# Designing a Minibinder for the Acidic Surface of a SUKH-3 Immunity Protein

How can a binder cover a surface where carboxylates lie among aromatic and aliphatic side chains? Nonpolar groups favor burial, while charges need water or a polar partner. This is the problem posed by the SUKH-3 immunity protein of a toxin-antitoxin system from Microbacterium keratanolyticum.

Target sequence: MKPGSASDVSRVVERLRSAGWQHAPAPAPDANLPARLEGALPDAIAWVSSFGLLSNAAETTWFLSRDDYARADADGFAWDEFEVLSRDAADDPESLAAVAAFWRSHLPILQSVDGAYVYLAVRSDGAVVCGEEPEFEETTVVADSIGHLLDRIIAEPVVPGDIIDRLFFRSAV

Starting minibinder, 65 residues: MEREILTMEEFENMSPEEQISYKREVRKNQMGWWKEYKDTGDEESLELYEEFKEHFHEITAYLYR

Here is the predicted structure of the unmutated complex.
Amino acid sequence: MKPGSASDVSRVVERLRSAGWQHAPAPAPDANLPARLEGALPDAIAWVSSFGLLSNAAETTWFLSRDDYARADADGFAWDEFEVLSRDAADDPESLAAVAAFWRSHLPILQSVDGAYVYLAVRSDGAVVCGEEPEFEETTVVADSIGHLLDRIIAEPVVPGDIIDRLFFRSAV
Amino acid sequence: MEREILTMEEFENMSPEEQISYKREVRKNQMGWWKEYKDTGDEESLELYEEFKEHFHEITAYLYR
């Protein structure tokens, strides 16, 4: 398994571009890793470092890139927006602590505001999970790894209405 | 929990600080109605949740475009 390899990235980009997605190559690497990525899984760091922009045509669903993790709350919808929304909605210290614990072990890698607010995150064991409003922290597993996620994005035929279709292809509506 | 929301015109006429504060209150009310629905099954609470959710999406899109 080689998630985020140049071959896998190129195949995902081509697949998504055929569906109307926009792509920009990764910028020259900054020597300083954003703090949130310190200690993240190597395949997650490799993936987020492999492009500079990867979003649908409407810019309502996008993968987060390496530089996004350094730019909290500066220029729009931040990488940690759903964590912030969950913290702001927490109504007691126990709920607030549970939100913090969840997001310490989950690195968001995709956000969507196309209809319902949805995200994909890499859990600390490498699985990719999907969360959706209203209960962002109640997730389902959508892939065993980033590499498996990329394989699912590349795979044909798309299963109409499943999460890969809804996020990337919208063939059912 | 609040039952009423502002029009977009009213929201857009607020100062930036008031808009951010209002956005946070809308989100708190949205989640309050969701919790009420989960606890009671009251369909009016679900309808209020959805109304606040749609408004929250709308004001968020305005603030972050």

All structures and effects described here are computed predictions, and no binding has been measured.

The binder meets the target through its second and third helices. Every substitution is in the binder, and each mutant is compared with the parent sequence, the best design up to that point.

## The aromatic residues of helix 3

Q: What follows from Y to W at position 64, near the end of helix 3?

A: Predicted binding is about the same, so the parent sequence stays. Tyrosine rests against target G76 and F77, whereas tryptophan meets target W62 and F77. Binder W34 also loses its packing with target E135. The larger ring seems to trade contacts without net benefit.

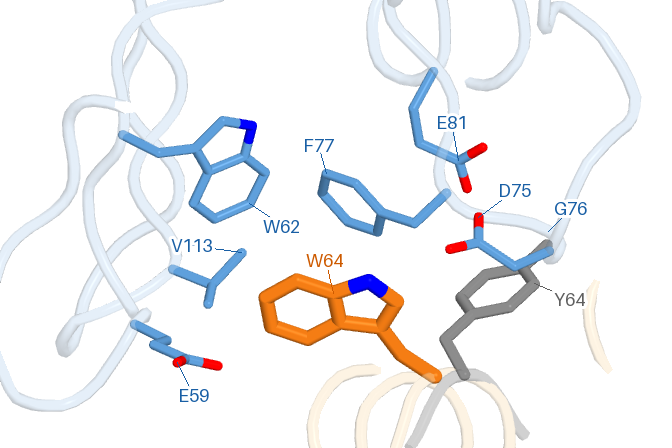
Y to W at position 64, with the old side chain gray, the new one orange, and target residues including W62, G76 and F77 blue. Dashes in these pictures mark polar contacts in a single prediction; a bond that most other predictions lack is treated as absent in the text.

Q: What about K to Y at position 28, in helix 2, with F to W at position 56, in helix 3?

A: This mutant is expected to be a far weaker binder and is dropped. Position 28 goes from grazing target D88 to lying against D91, position 56 keeps target L85 and Y117, and binder R27 gains a hydrogen bond to the target L85 backbone. Lost positive charge or added bulk could be responsible, but the contacts show no clear cause.

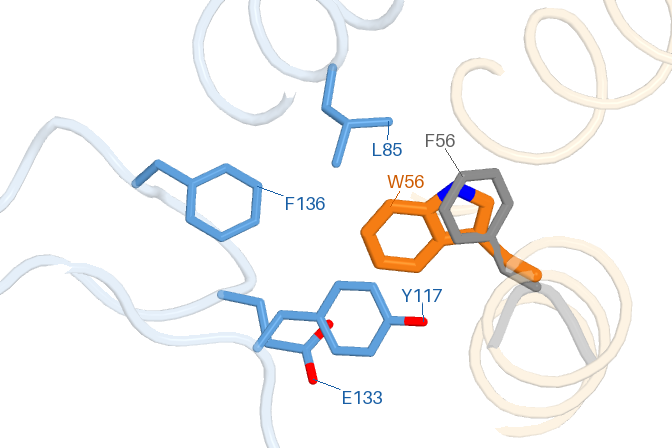
F to W at position 56, beside target L85, Y117, E133 and F136.

## Helix 2 and the glutamate loop

Q: How does Q to R at position 30 fare?

A: A much weaker binder is expected, and Q30 stays. The glutamine only brushes target E133. Arginine might seem a natural partner for that acid, but the mutant cannot be placed reliably on the target, leaving the loss unexplained.

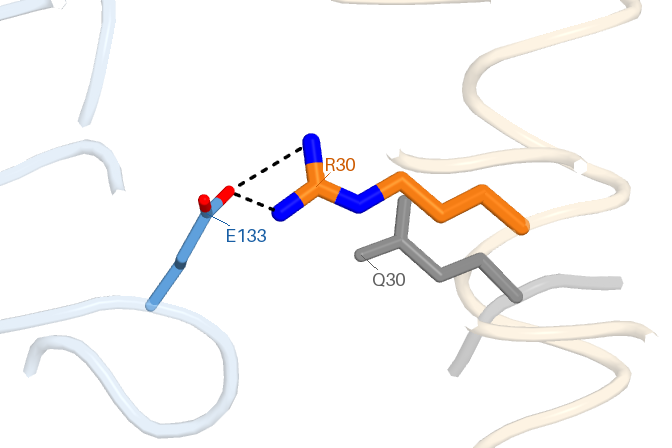
Q to R at position 30, near target E133.

Q: What happens with W to M at position 34 and K to H at position 38?

A: The pair is expected to bind far more weakly and is discarded. In the parent sequence, W34 covers target P134 and E135 and hydrogen bonds to the latter, while binder K38 forms a salt bridge with the same glutamate. The mutant's placement is uncertain, but removing both the indole and a dependable positive charge plausibly loosens the hold on this loop.

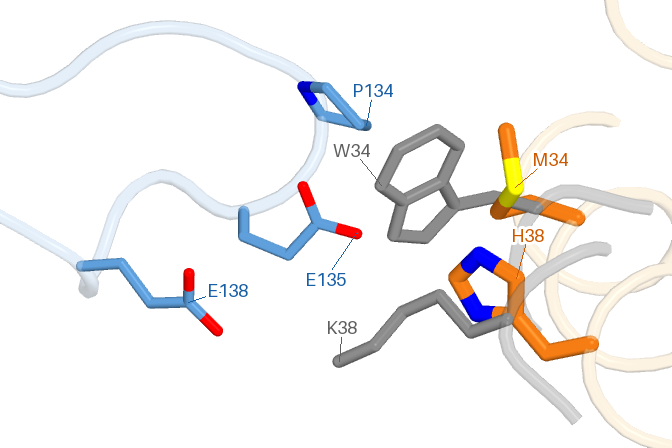
W to M at position 34 and K to H at position 38, with target P134, E135 and E138.

## Around target L85 and Y117

Q: What comes of I to L at position 20, in helix 2, with F to H at position 56?

A: This mutant is expected to be a stronger binder and becomes the parent sequence. Neither side chain at position 20 makes lasting contact with the target. Histidine keeps phenylalanine's contact with target L85 but not Y117, while binder R27 now lies along target L85 and hydrogen bonds to its backbone. That may help, though neither substitution can be credited alone.

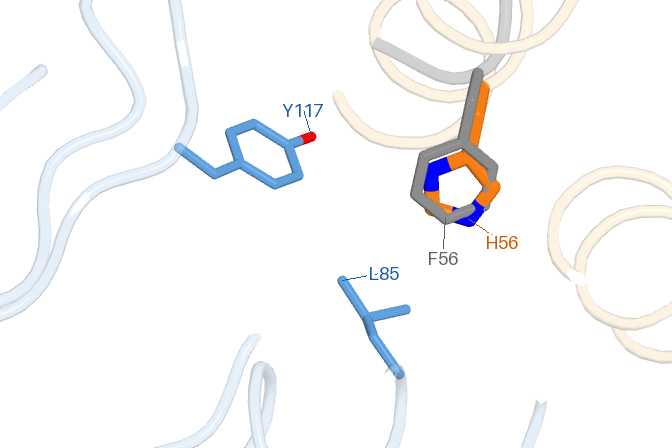
F to H at position 56, beside target L85 and Y117.

Q: How does helix 3 respond to H to V at position 57 and Y to H at position 64?

A: Predicted binding falls sharply, so neither is kept. Valine touches target V113, G115, A116 and Y117 but cannot supply histidine's hydrogen bond to target E133. Position 64 trades target G76 for W62. Helix 2 gains polar contacts with target G76 and E133 while losing contacts at L85, D88 and A89, so the new interactions apparently fail to replace the old.

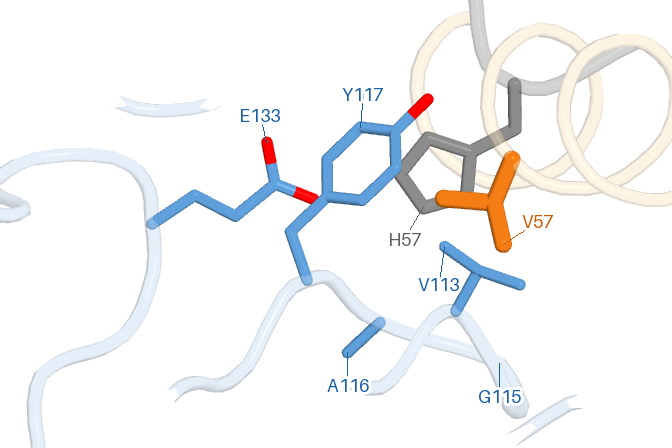
H to V at position 57, among target V113, G115, A116, Y117 and E133.

Q: And R to K at position 24, in helix 2, with H to F at position 57?

A: The expectation is a weaker binder, and the parent sequence stands. Lysine still meets target D88. Phenylalanine preserves packing with target Y117 but loses the hydrogen bond to target E133, although binder K53 gains a salt bridge there. Both replacements of H57 remove that bond, suggesting that its polar ring matters.

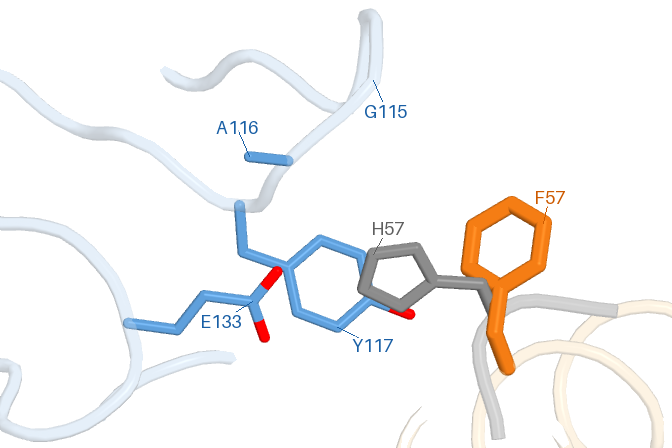
H to F at position 57, with target G115, A116, Y117 and E133.

## The target helix and its neighboring loops

Q: What is the effect of R to E at position 27, in helix 2, and K to N at position 53, in helix 3?

A: Binding is predicted to weaken, and both are rejected. Glutamate still touches target L85 but loses arginine's backbone hydrogen bond and puts negative charge near target D88. Asparagine hydrogen bonds to target E133, where lysine had packed. Repulsion is a reasonable suspect, though each substitution also removes a positive charge.

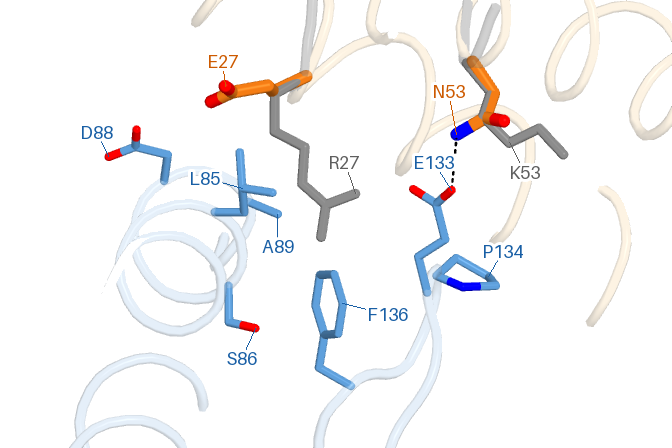
R to E at position 27 and K to N at position 53, near target L85, D88 and E133.

Q: What does W to V at position 34 do?

A: It is expected to give a weaker binder, so W34 remains. Valine reaches target P134 but gives up the packing and hydrogen bond with target E135. A new contact between binder R27 and target A89 does not compensate. Tryptophan probably suits this loop because it combines a broad face with a hydrogen bond donor.

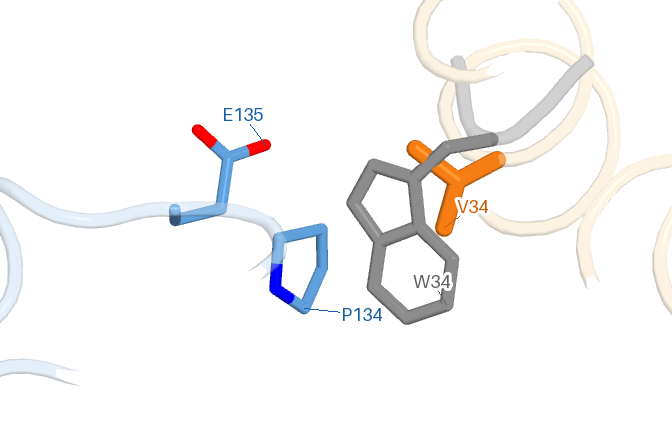
W to V at position 34, beside target P134 and E135.

Q: How do M to R at position 31, in helix 2, and Y to R at position 64 fare together?

A: This mutant is expected to be a much weaker binder and is set aside. Binder R31 keeps target A89 and forms a salt bridge with target E135, but leaves P134, and binder W34 loses its hydrogen bond to that glutamate. Position 64 keeps only target F77. Despite other new contacts along helix 2, the added charge pair may disrupt a better arrangement.

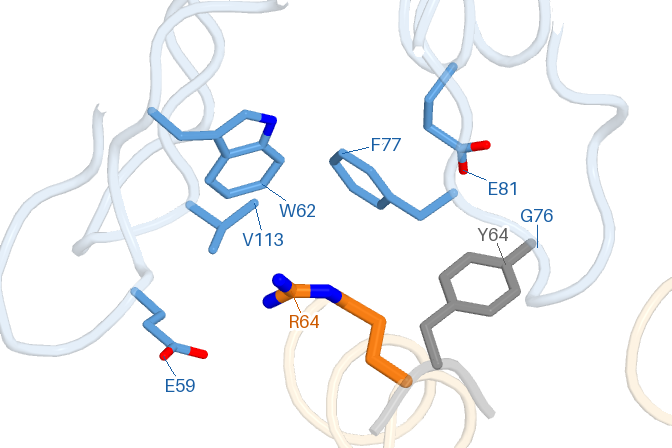
Y to R at position 64, near target W62, G76 and F77.

Q: What about R to Y at position 27?

A: A stronger binder is expected, and Y27 enters the parent sequence. Tyrosine gives up the hydrogen bond to the target L85 backbone but spreads across target L85 and A89, a nonpolar patch that plausibly suits a ring. Binder K35 gains a hydrogen bond to the target A89 backbone, while binder W34 and K53 lose packing with target E135 and E133, respectively.

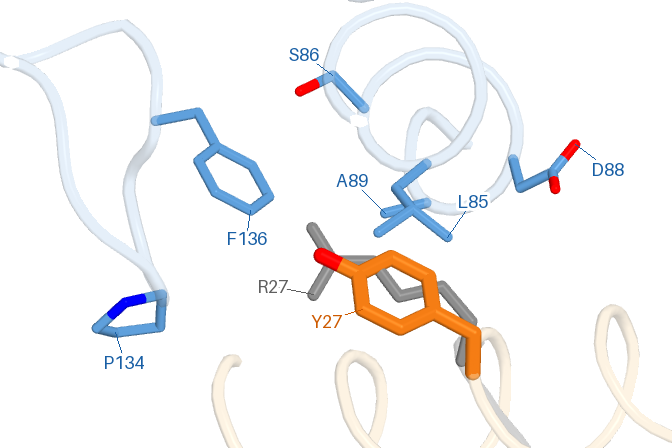
R to Y at position 27, beside target L85, D88 and A89.

Q: What follows from K to N at position 35, in helix 2, and H to G at position 56?

A: Far weaker binding is predicted, and neither carries forward. Asparagine loses lysine's salt bridge with target D91 and its hydrogen bond to target A89. Glycine abandons target L85, only skims Y117, and may destabilize helix 3. Either substitution could account for the drop.

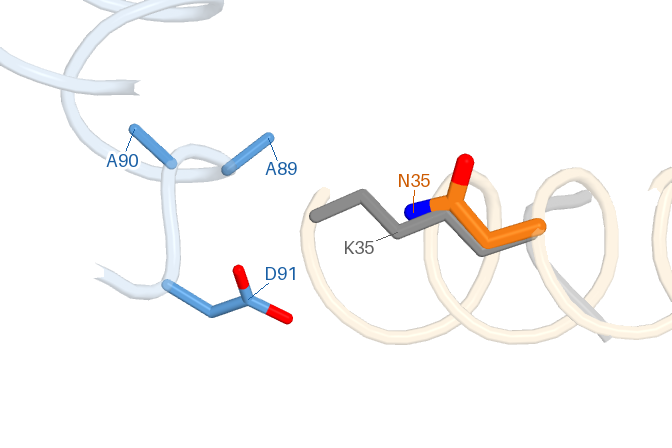
K to N at position 35, with target A89, A90 and D91.

Q: What happens with Y to R at position 27 and Y to R at position 64?

A: The mutant is expected to be a weaker binder, so both tyrosines stay. Binder R27 recovers its hydrogen bond to target L85 but leaves A89. Binder R64 meets target W62 and F77 and hydrogen bonds to the target E59 backbone. Undoing the gain at position 27 could be explanation enough, so the effect of R64 is unclear.

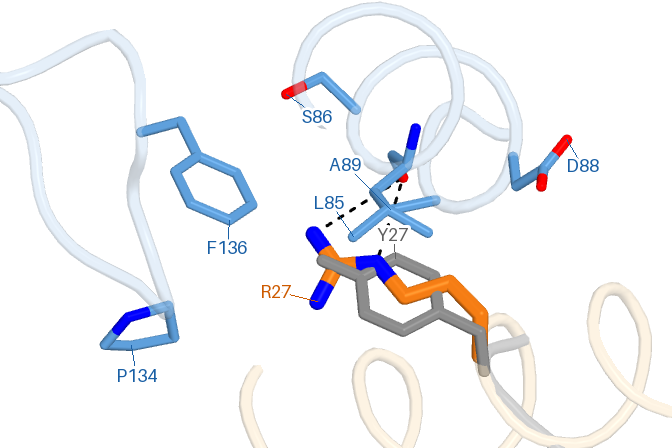
Y to R at position 27, near target L85, D88 and A89.

## Helix 3 and the target's aromatic patch

Q: How about R to K at position 24 with Y to Q at position 64?

A: Predicted binding hardly moves, and the parent sequence is retained. Lysine preserves the salt bridge with target D88. Glutamine only grazes the patch around target F77, while hydrogen bonds appear from binder K23 to target G76 and from binder H56 to target Y117. A ring at position 64 appears dispensable.

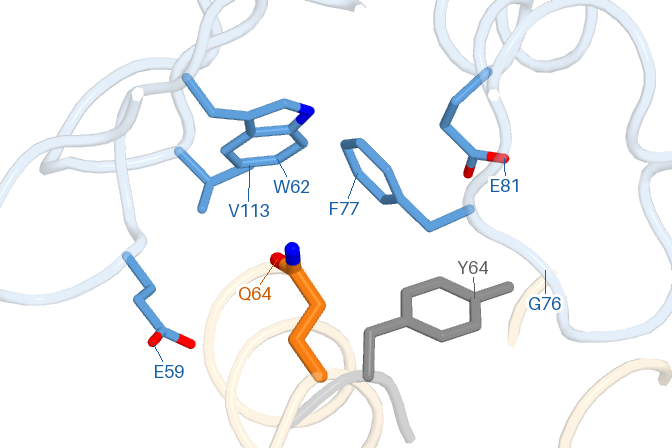
Y to Q at position 64, among target E59, W62, F77 and V113.

Q: What does H to F at position 56 do on its own?

A: A comparable binder is expected, and H56 stays. Phenylalanine adds target Y117 to the contact with L85, without evident benefit. The earlier gain therefore need not have come from histidine: L20 may have contributed, or the surroundings may have changed.

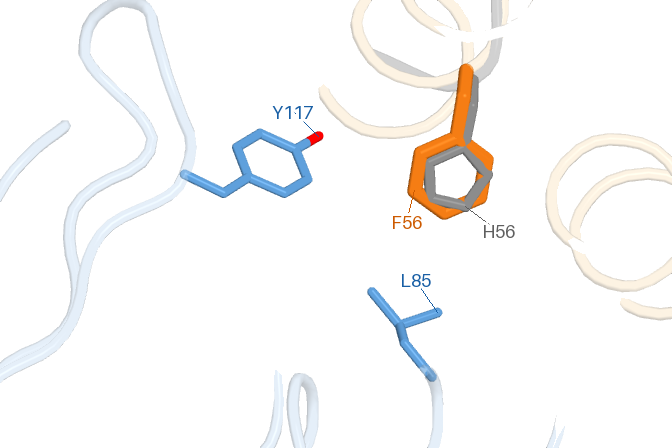
H to F at position 56, beside target L85 and Y117.

Q: What comes of K to I at position 28 and Y to M at position 64?

A: This pair is expected to make a stronger binder, and both join the parent sequence. Isoleucine rests against target D88, as lysine did. Methionine leaves target G76 and settles among W62, F77 and V113, where a flexible nonpolar chain may fit well. Binder K23 gains a hydrogen bond to the target G76 backbone, and the backbone of binder H56 gains one to target Y117. The credit cannot be divided between the substitutions.

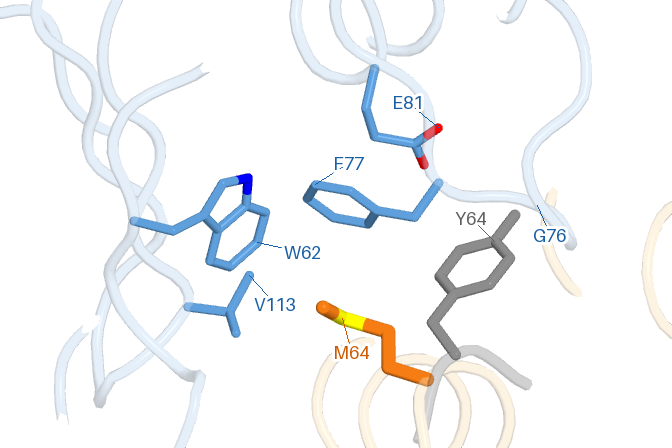
Y to M at position 64, among target W62, G76, F77 and V113.

## The acidic rim and outlying positions

Q: What is the effect of P to K at position 16 and D to K at position 39, at opposite ends of helix 2?

A: Expected binding is essentially unchanged, and neither is adopted. Binder K16 makes a salt bridge with target D75 where proline had no stable contact, while position 39 stays out of the interface. A peripheral charge pair may gain little over contact with water.

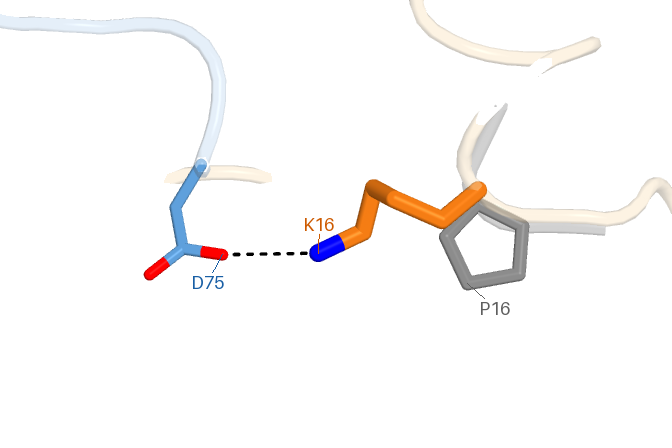
P to K at position 16, near target D75.

Q: And R to K at position 24 with A to L at position 61, in helix 3?

A: The mutant is expected to bind about as well, leaving the parent sequence in place. Lysine maintains the salt bridge with target D88, and leucine reaches just far enough to brush target T60 and V113. New contacts from binder H57 and T60 to target G115 and Y117, respectively, bring no clear advantage.

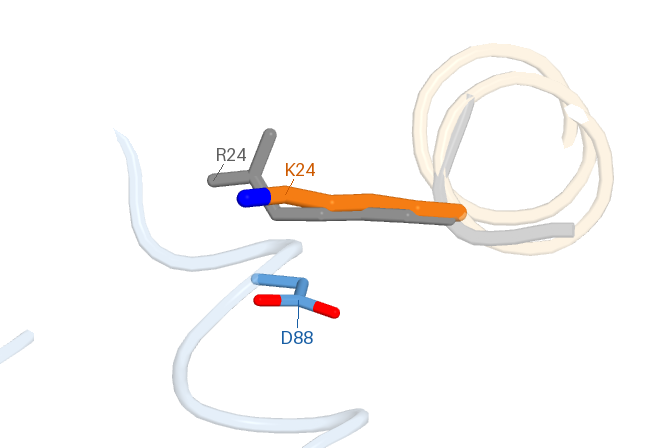
R to K at position 24, beside target D88.

Q: How does N to A at position 13, in helix 1, fare with R to K at position 24?

A: Similar binding is predicted, so neither is kept. Position 13 has no persistent target contact before or after. Lysine again reproduces arginine's packing and salt bridge with target D88, suggesting that either cation serves.

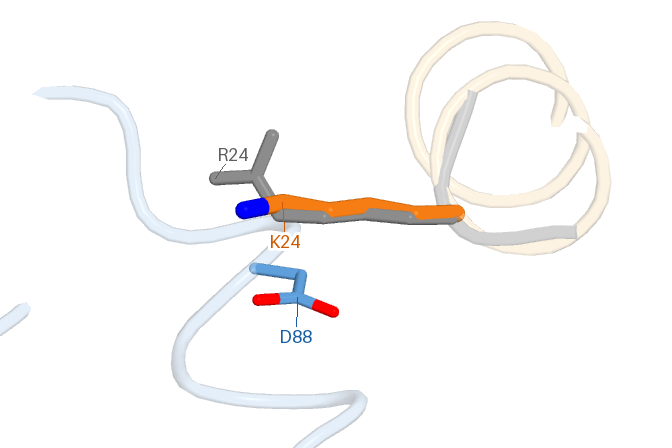
R to K at position 24, with target D88.

## The whole interface

The best design carries L20, Y27, I28, H56 and M64. It is expected to be a far stronger binder than the starting design, and its interface is predicted with confidence.

Final sequence: MEREILTMEEFENMSPEEQLSYKREVYINQMGWWKEYKDTGDEESLELYEEFKEHHHEITAYLMR

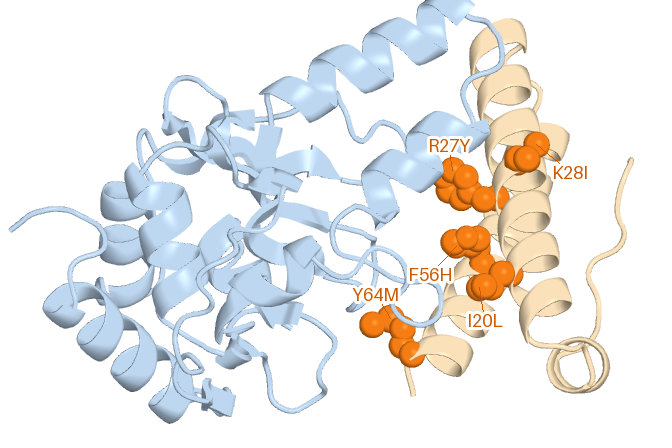
The final complex, with the target pale blue, the binder pale orange, and side chains that differ from the start as orange spheres.

On binder helix 2, the predictions favor nonpolar packing flanked by positive charges. Y27 covers target L85 and A89, M31 spans target A89 and P134, and W34 lies on target P134 while hydrogen bonding to E135. Single substitutions support the aromatic choices at positions 27 and 34. Cations at positions 23, 24, 35 and 38 pair with target E81, D88, D91 and E135, respectively.

On helix 3, the predictions favor histidine or phenylalanine at position 56, and histidine at position 57 to meet target Y117 and hydrogen bond to E133. Position 64 tolerates several side chains, with methionine favored in combination with I28.

The predictions argue against shrinking W34 and, on the evidence of paired substitutions, against an acid at position 27, tryptophan or glycine at position 56, or losing the polar contacts of K35 and H57. They also discourage adding positive charge simply because the target is acidic: the mutants with arginine at position 30 or 31 are expected to be far weaker binders.